The target is a pentapeptide repeat protein from Chlorogloeopsis fritschii: MIEGILEGCNMEGASLRNAGLGDSTIGDTNLRNANLEGCSGEISMINVELTGAVGFRPSIVFAGYRKLTLPDGRFIADWQTEEI

The starting binder is a nanobody, numbered sequentially along its chain: QVQLVESGGGLVQAGGSLRLSCAASGRNWEFYAMGWFRQAPGKEREIVGAIDPVGRRTYYADSVRGRVTISRDYAQNTVYLQMNSLKPEDTAVYYCAARRGSFTSLESLVSNYQYWGQGTQVTVSS

Predicted complex (target, then binder):
Amino acid sequence: MIEGILEGCNMEGASLRNAGLGDSTIGDTNLRNANLEGCSGEISMINVELTGAVGFRPSIVFAGYRKLTLPDGRFIADWQTEEI
Amino acid sequence: QVQLVESGGGLVQAGGSLRLSCAASGRNWEFYAMGWFRQAPGKEREIVGAIDPVGRRTYYADSVRGRVTISRDYAQNTVYLQMNSLKPEDTAVYYCAARRGSFTSLESLVSNYQYWGQGTQVTVSS
């Protein structure tokens, strides 16, 4: 279980399969090509890179997002600009 | 470390408005939920309202019944508390506070906030 804030991490290619993310905030984190299949939790992502990640579901970031790069490479400035 | 400095307090007549500012600095302050609290003489510190790290969710205490708005400005590293229709009962020292993590139902608990400003006095005259 990751709790609180996860920030400034390089997790490119990391496996977070079935990880419990709780209500954490992930910030300034590289998750390129990471595996998010089966993750649980509703978290915030701020300045997070997900290009090429697998298993990402919009429900993971229901708490909100800012400066988010989606698995397909699209950049979203914040939750007000575009719902995912 | 997050540092918080409040400003904008002062003397105002009942029915008036004030906007309090909280200048935030330090690494990654934008990852924090932010709260405004107040403490009147002889009373315990109580929440006024809170806003989550991304600005999506807000919480307001019943005692301020639609009279306040919290917002945050990431470009200026500032959190605001807009207070309208002020009453003498709003007289207090107002504190800005920061808490790690996502927004929860425990936003009102003073013990959940790790960083605090020094406070700014608001005095509402009749």

The site spans target strands bearing Ile5, Glu7, Ile46 and Arg66, and loops bearing Asp23, Ala63 and Trp79. All structures here are modeled, so every effect on binding is a prediction rather than a measurement. Each candidate is built on and compared with the baseline, the best design so far. Changed residues are always the binder's.

We begin with Gly55→Glu in CDR2 and Gly101→Leu in CDR3. Gly55 grazes the target's Trp79, and Gly101 its Gly4, Ile5, Asp23 and Thr25. When these changes enter the baseline, predicted binding weakens. Neither new side chain finds a firm contact, and the binder's Ser102 loses its hydrogen bond to the target's Ser24, perhaps because bulk disturbs the loop.

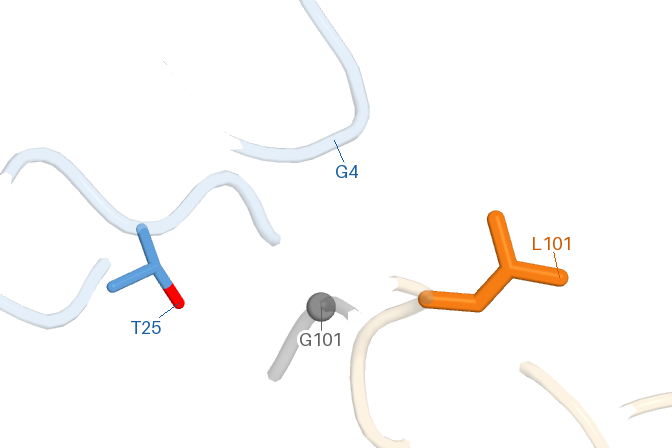
Gly101→Leu near the target's Gly4 and Thr25, with the old residue gray, the new one orange and target residues blue. These views use one predicted model apiece and draw its polar contacts as dashes; the discussion ignores those that don't recur across predictions.

Next come Phe31→His in CDR1 and Ser102→Asn. Phe31 lies against the target's Ile5, Glu7, Gly27, Asp28 and Ile46, while Ser102 hydrogen-bonds to its Asp23 and Ser24 backbone. This variant is a predicted equivalent of the baseline. His31 gives up Ile5 but bonds to Glu7, and Asn102 reaches Ser44, so polar gains may offset lost packing.

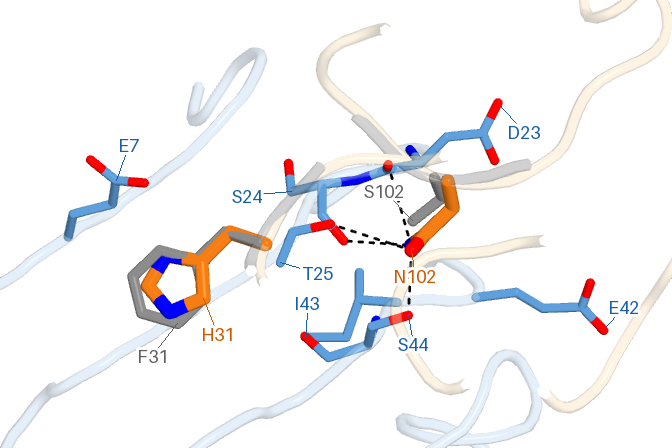
Phe31→His and Ser102→Asn with target Glu7, Asp23, Ser24 and Ser44.

Phe31→Ile is paired with Val54→Asn in CDR2. Val54 nestles among the target's Ile46, Gly64, Tyr65, Arg66 and Trp79. In this binder, the pair reduces predicted binding. No reliable pose emerges, though a polar amide plausibly suits valine's largely nonpolar niche poorly.

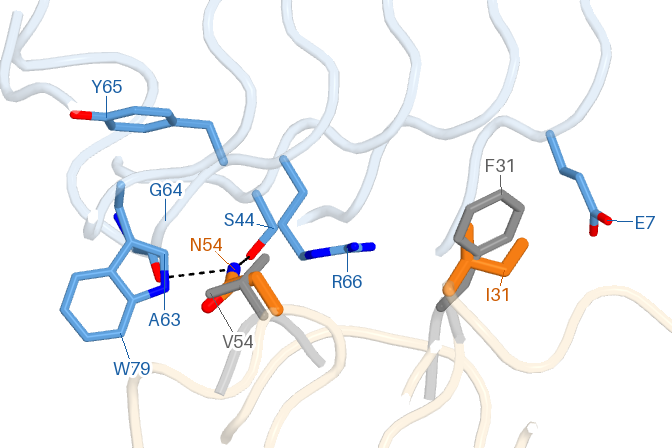
Val54→Asn and Phe31→Ile with target Glu7, Tyr65, Arg66 and Trp79.

Asn28→Thr, in CDR1, replaces a hydrogen-bond partner of the target's Glu7, while Phe31→Leu replaces the ring beside Ile5 and Ile46. Carrying both, the binder is expected to bind like the baseline. Thr28 touches Glu7 without bonding, and Leu31 retains most of the ring's contacts, which may suffice.

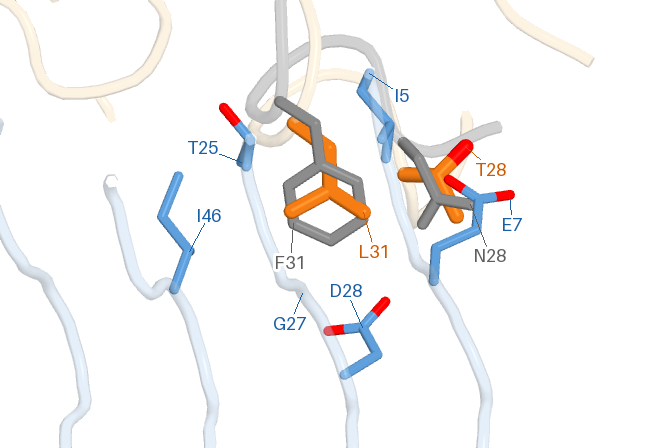
Phe31→Leu and Asn28→Thr with target Ile5, Glu7 and Ile46.

Now take Gly101→Gln and Phe103→Asn in CDR3. The glycine only brushes the target, and the phenylalanine has no stable partner. With these introduced, predicted binding improves. Gln101 rests on the target's Gly4. Asn103 hydrogen-bonds to the Asp23 and Ser24 backbone and to Thr25 and Ser44, and touches Ala63, while the binder's Ser102 largely lets go. A small amide, both donor and acceptor, seems well matched to this polar patch. Both changes join the baseline.

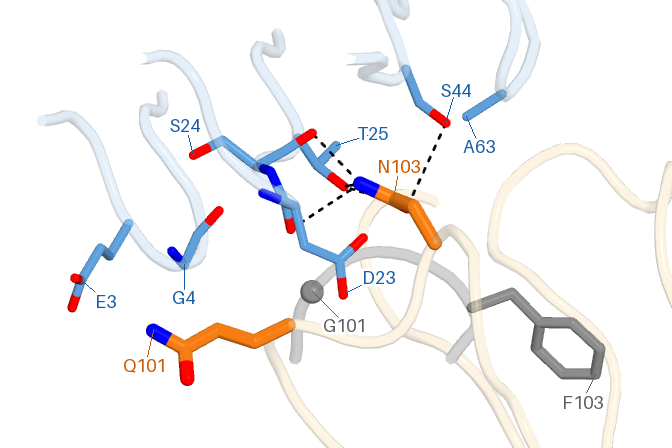
Phe103→Asn and Gly101→Gln with target Gly4, Asp23, Ser24, Thr25 and Ser44.

Arg57→Asn alters a CDR2 residue with no lasting contact, and Ser102→Val one that now only skims the target's Asp23. The variant is a weaker predicted binder. Val102 settles on the target's Ile5, possibly displacing the binder's Phe31 and Tyr32, which both lose that contact. The binder's Arg100 gains a salt bridge to Glu7, but its Arg56 releases the Phe62 backbone.

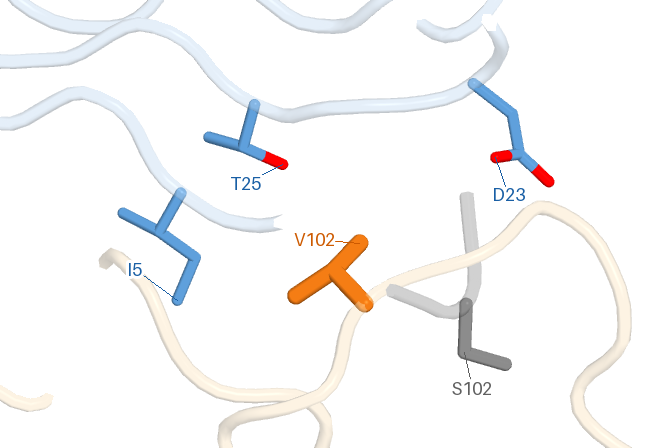
Ser102→Val with target Ile5, Asp23 and Thr25.

Gly55→Ala, at the edge of the target's Trp79, accompanies Asn103→Asp in the polar patch. Together they reduce computed binding. Ala55 still just grazes Trp79, but Asp103 loses the hydrogen-bond network. The likely trouble is that a carboxylate cannot donate to backbone carbonyls and repels the target's nearby Asp23.

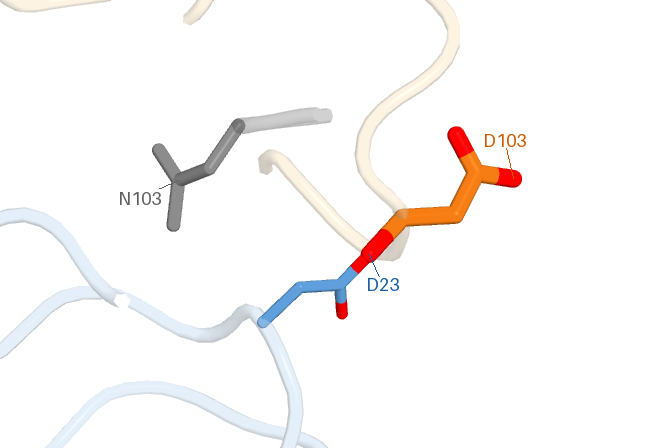
Asn103→Asp near target Asp23, with the old binder laid onto the new pose.

Phe31→Tyr adds a hydroxyl to the ring spanning the target's Ile5 and Ile46, and Thr104→Ser trims a CDR3 residue lightly touching Asp23 and Glu42. Carrying these, the binder is predicted to bind worse. Yet Tyr31 keeps most of the packing and bonds to Asp28, and Ser104 bonds to Asp23. The contacts do not explain the loss.

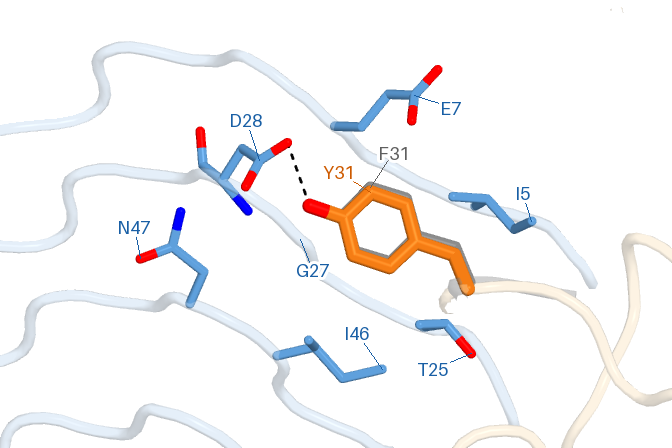
Phe31→Tyr with target Ile5, Glu7, Asp28 and Ile46.

Consider Arg56→Trp with Asn103→Tyr. Arg56, in CDR2, bonds to the target's Phe62 backbone and leans on Trp79, while Asn103 holds the polar patch. When both are introduced, modeled binding weakens. Trp56 keeps only the Trp79 contact, and Tyr103 merely brushes Glu3, Gly4 and Asp23. Neither ring replaces the lost hydrogen bonds, a probable cost.

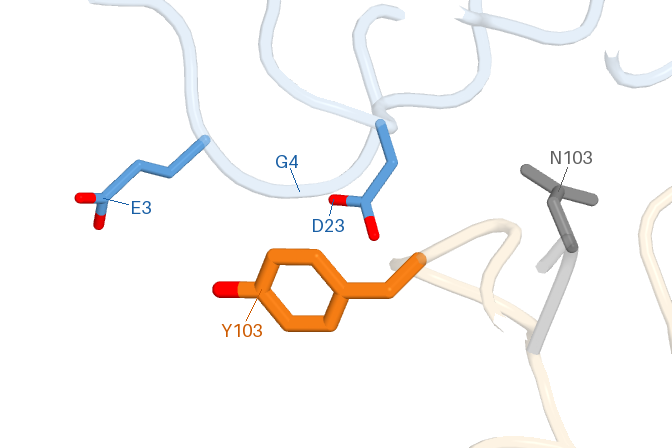
Asn103→Tyr near target Glu3, Gly4 and Asp23, with the old binder laid onto the new pose.

Tyr32→Arg changes a CDR1 residue resting on the target's Ile5, and Gly55→Tyr enlarges the one beside Trp79. This variant is a far weaker predicted binder. Its pose is uncertain, so charge against Ile5 and crowding at position 55 are only possible causes.

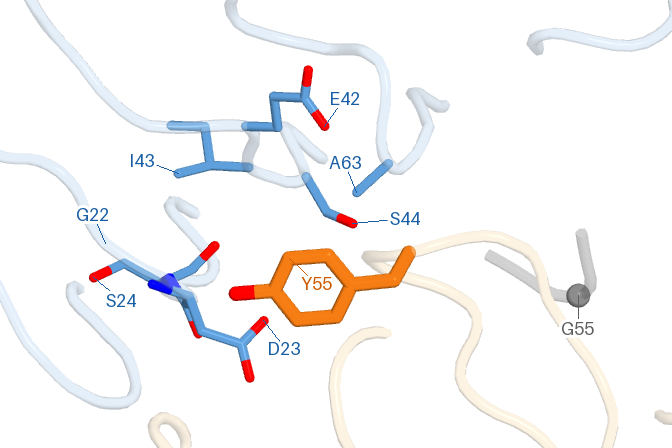
Gly55→Tyr near target Glu42, Ser44 and Ala63, with the variant laid onto the earlier design's pose.

Tyr32→Lys alters the same Ile5 contact, and Val54→Ile lengthens the side chain between the target's Ile46 and Trp79. The pair sharply reduces predicted binding. Again there is no dependable pose. Ile5 may need an uncharged neighbor, or valine's niche may have no spare room.

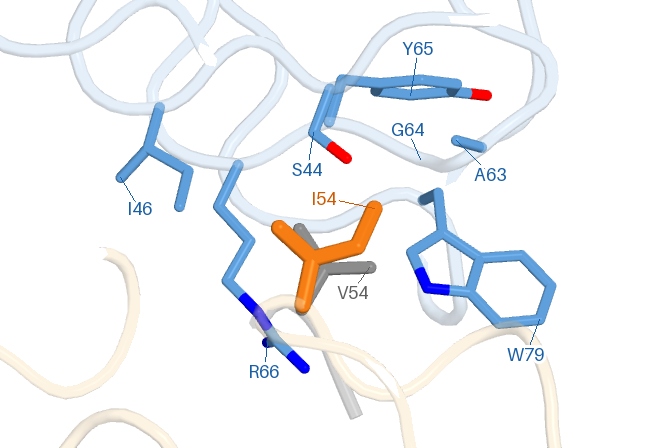
Val54→Ile with target Ile46, Tyr65, Arg66 and Trp79.

Glu30→Met and Phe31→Ser sit together in CDR1. Glu30 forms salt bridges with the target's Arg66 and Lys67, and both residues touch Ile46. Carrying these changes, the binder is expected to bind far worse. The model cannot place it confidently, plausibly because charge pairing and broad packing vanish together.

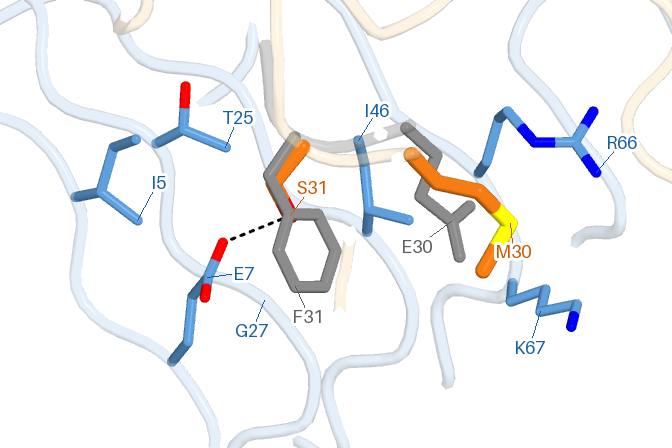
Phe31→Ser and Glu30→Met with target Ile5, Ile46, Arg66 and Lys67.

Phe31→Leu, over the target's Ile5 and Ile46, is now combined with Asn103→Tyr in the polar patch. With these introduced, predicted binding weakens. Leu31 covers less surface, missing Ile5, and Tyr103 only leans on Asp23. Since leucine was tolerated earlier, the missing asparagine is the likelier cause.

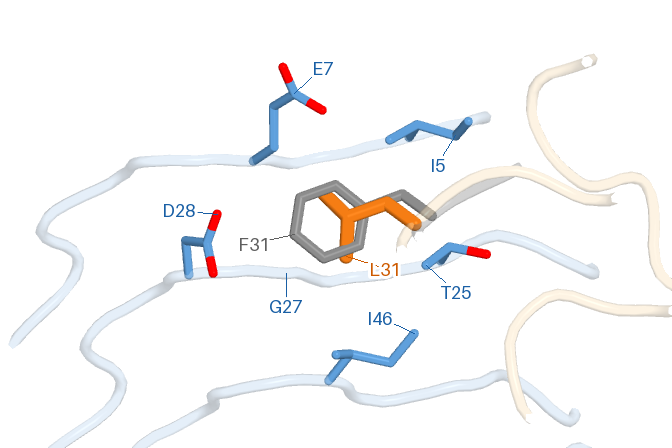
Phe31→Leu with target Ile5, Glu7, Gly27 and Ile46.

Next are Asn28→Asp and Arg56→Thr. Asn28 currently bonds to the target's Asp28, and Arg56 to its Phe62 backbone. The variant is a much weaker predicted binder. The binder's new aspartate makes no stable contact, perhaps repelled by the target's Glu7 and Asp28. Thr56 bonds to the Ala63 backbone instead, and the pose shifts, taking the binder's Phe31 and Tyr32 off Ile5.

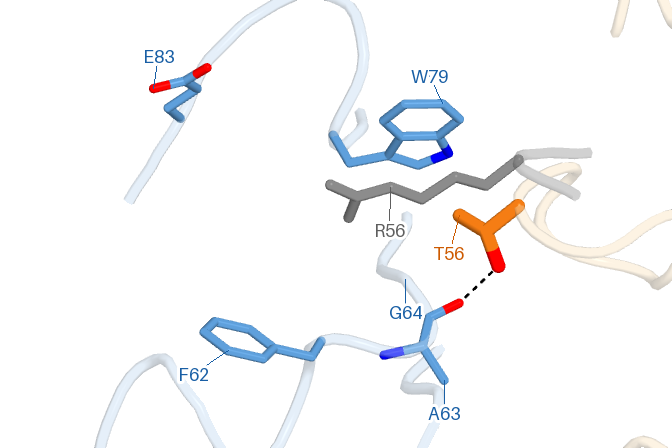
Arg56→Thr with target Phe62, Ala63 and Trp79.

Ser102→Gly removes a side chain that skims the target's Asp23, and Gln114→Glu alters a CDR3 residue with no regular contact. In this binder, they boost predicted binding. Gly102 bonds to Asp23 through its backbone, the binder's Asn28 regains the target's Glu7, and Glu114 stays unengaged. Glycine may let the loop sit closer, though the two changes are not separated. Both are kept.

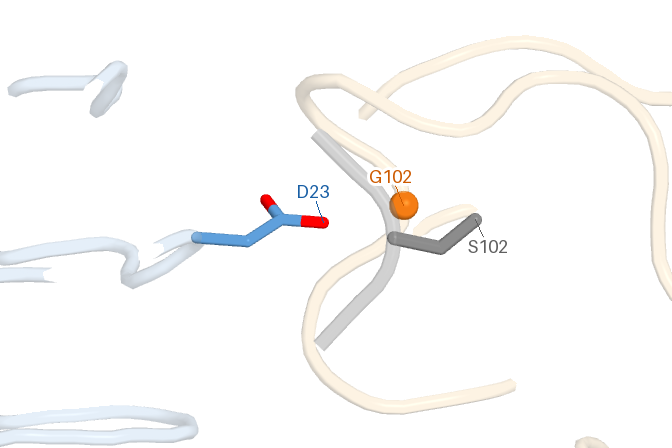
Ser102→Gly beside target Asp23.

Gln101→Gly and Ser105→Arg both lie in CDR3, where Gln101 now presses on the target's Asp23 and Ser105 grazes it. Carrying them, the binder is predicted to bind better. Neither new residue makes a firm contact, but the binder's Arg99 gains a salt bridge to the target's Glu3. Added flexibility or positive charge near this acidic surface could be responsible. Both enter the baseline.

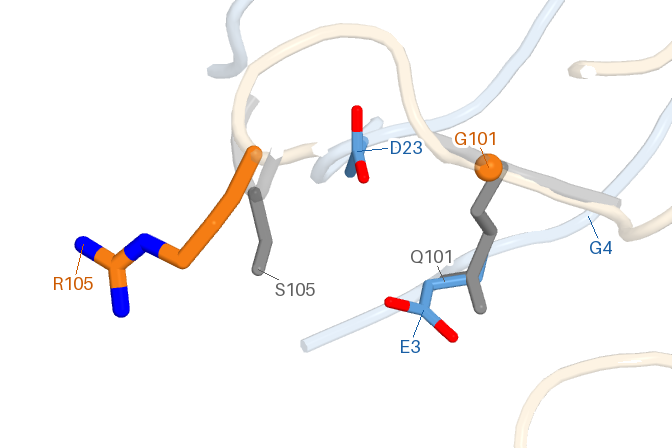
Gln101→Gly and Ser105→Arg with target Glu3, Gly4 and Asp23.

Asn28→Met replaces the partner of the target's Glu7, and Asn103→Lys the amide in the polar patch. When they are introduced, predicted binding weakens greatly. Met28 only packs against Glu7. Lys103 stays on Asp23 but loses Ser24, Thr25 and Ser44, and the bridge to Glu3 disappears. Opposite charge apparently cannot substitute for well-placed hydrogen bonds.

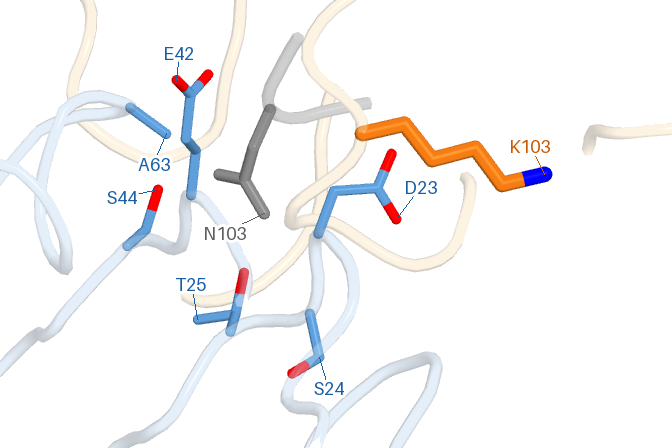
Asn103→Lys with target Asp23, Ser24, Thr25 and Ser44.

Asn103→Tyr, in that same patch, is paired with Ser108→Val, at a CDR3 position with no settled contact. This variant is a far weaker predicted binder. Val108 remains uninvolved, Tyr103 scarcely reaches the target's Asp23, and the binder's Thr104 loses its backbone bond there. The ring probably cannot fit where the amide does.

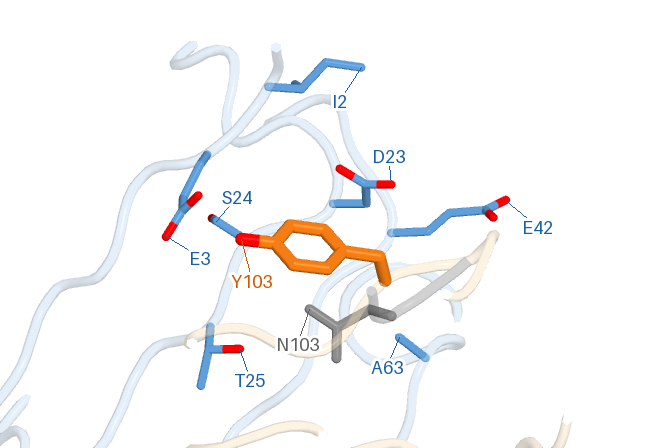
Asn103→Tyr with target Asp23, Ser24, Thr25 and Glu42.

The best design carries Ser102→Gly, Phe103→Asn, Ser105→Arg and Gln114→Glu, with position 101 back to glycine. It is predicted to bind far better than the start, through a confidently modeled interface: QVQLVESGGGLVQAGGSLRLSCAASGRNWEFYAMGWFRQAPGKEREIVGAIDPVGRRTYYADSVRGRVTISRDYAQNTVYLQMNSLKPEDTAVYYCAARRGGNTRLESLVSNYEYWGQGTQVTVSS

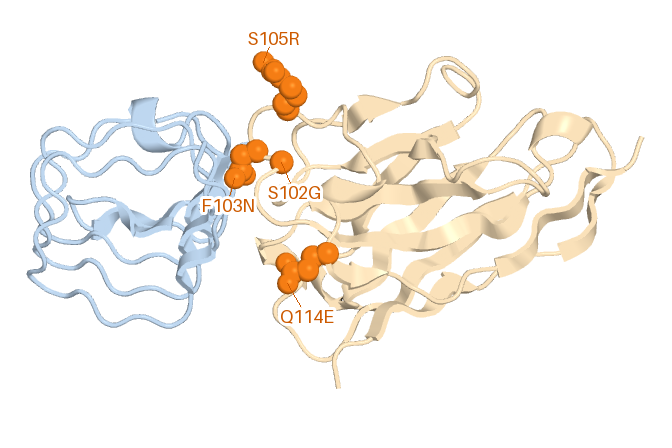
The whole final complex, with the target pale blue, the binder pale orange and side chains that differ from the start as orange spheres.

What do the predictions favor against this target? Changes always came in pairs, so each preference is an inference. The clearest is asparagine at binder position 103, bonding to the target's Asp23, Ser24, Thr25 and Ser44; every candidate with aspartate, lysine or tyrosine there fares worse. Around it, they favor glycines at 101 and 102, backbone bonds to Asp23, and Arg99 paired with the target's Glu3.

Over the target's Ile5 and Ile46, they favor keeping the binder's Phe31 and Tyr32, although histidine or leucine at 31 can be tolerated. The binder's Glu30 supplies negative charge for Arg66 and Lys67, Val54 a compact nonpolar group beside Trp79, and Arg56 a long donor reaching the Phe62 backbone. They disfavor positive charge at binder position 32, an acid at 28, replacing Val54 and enlarging Gly55.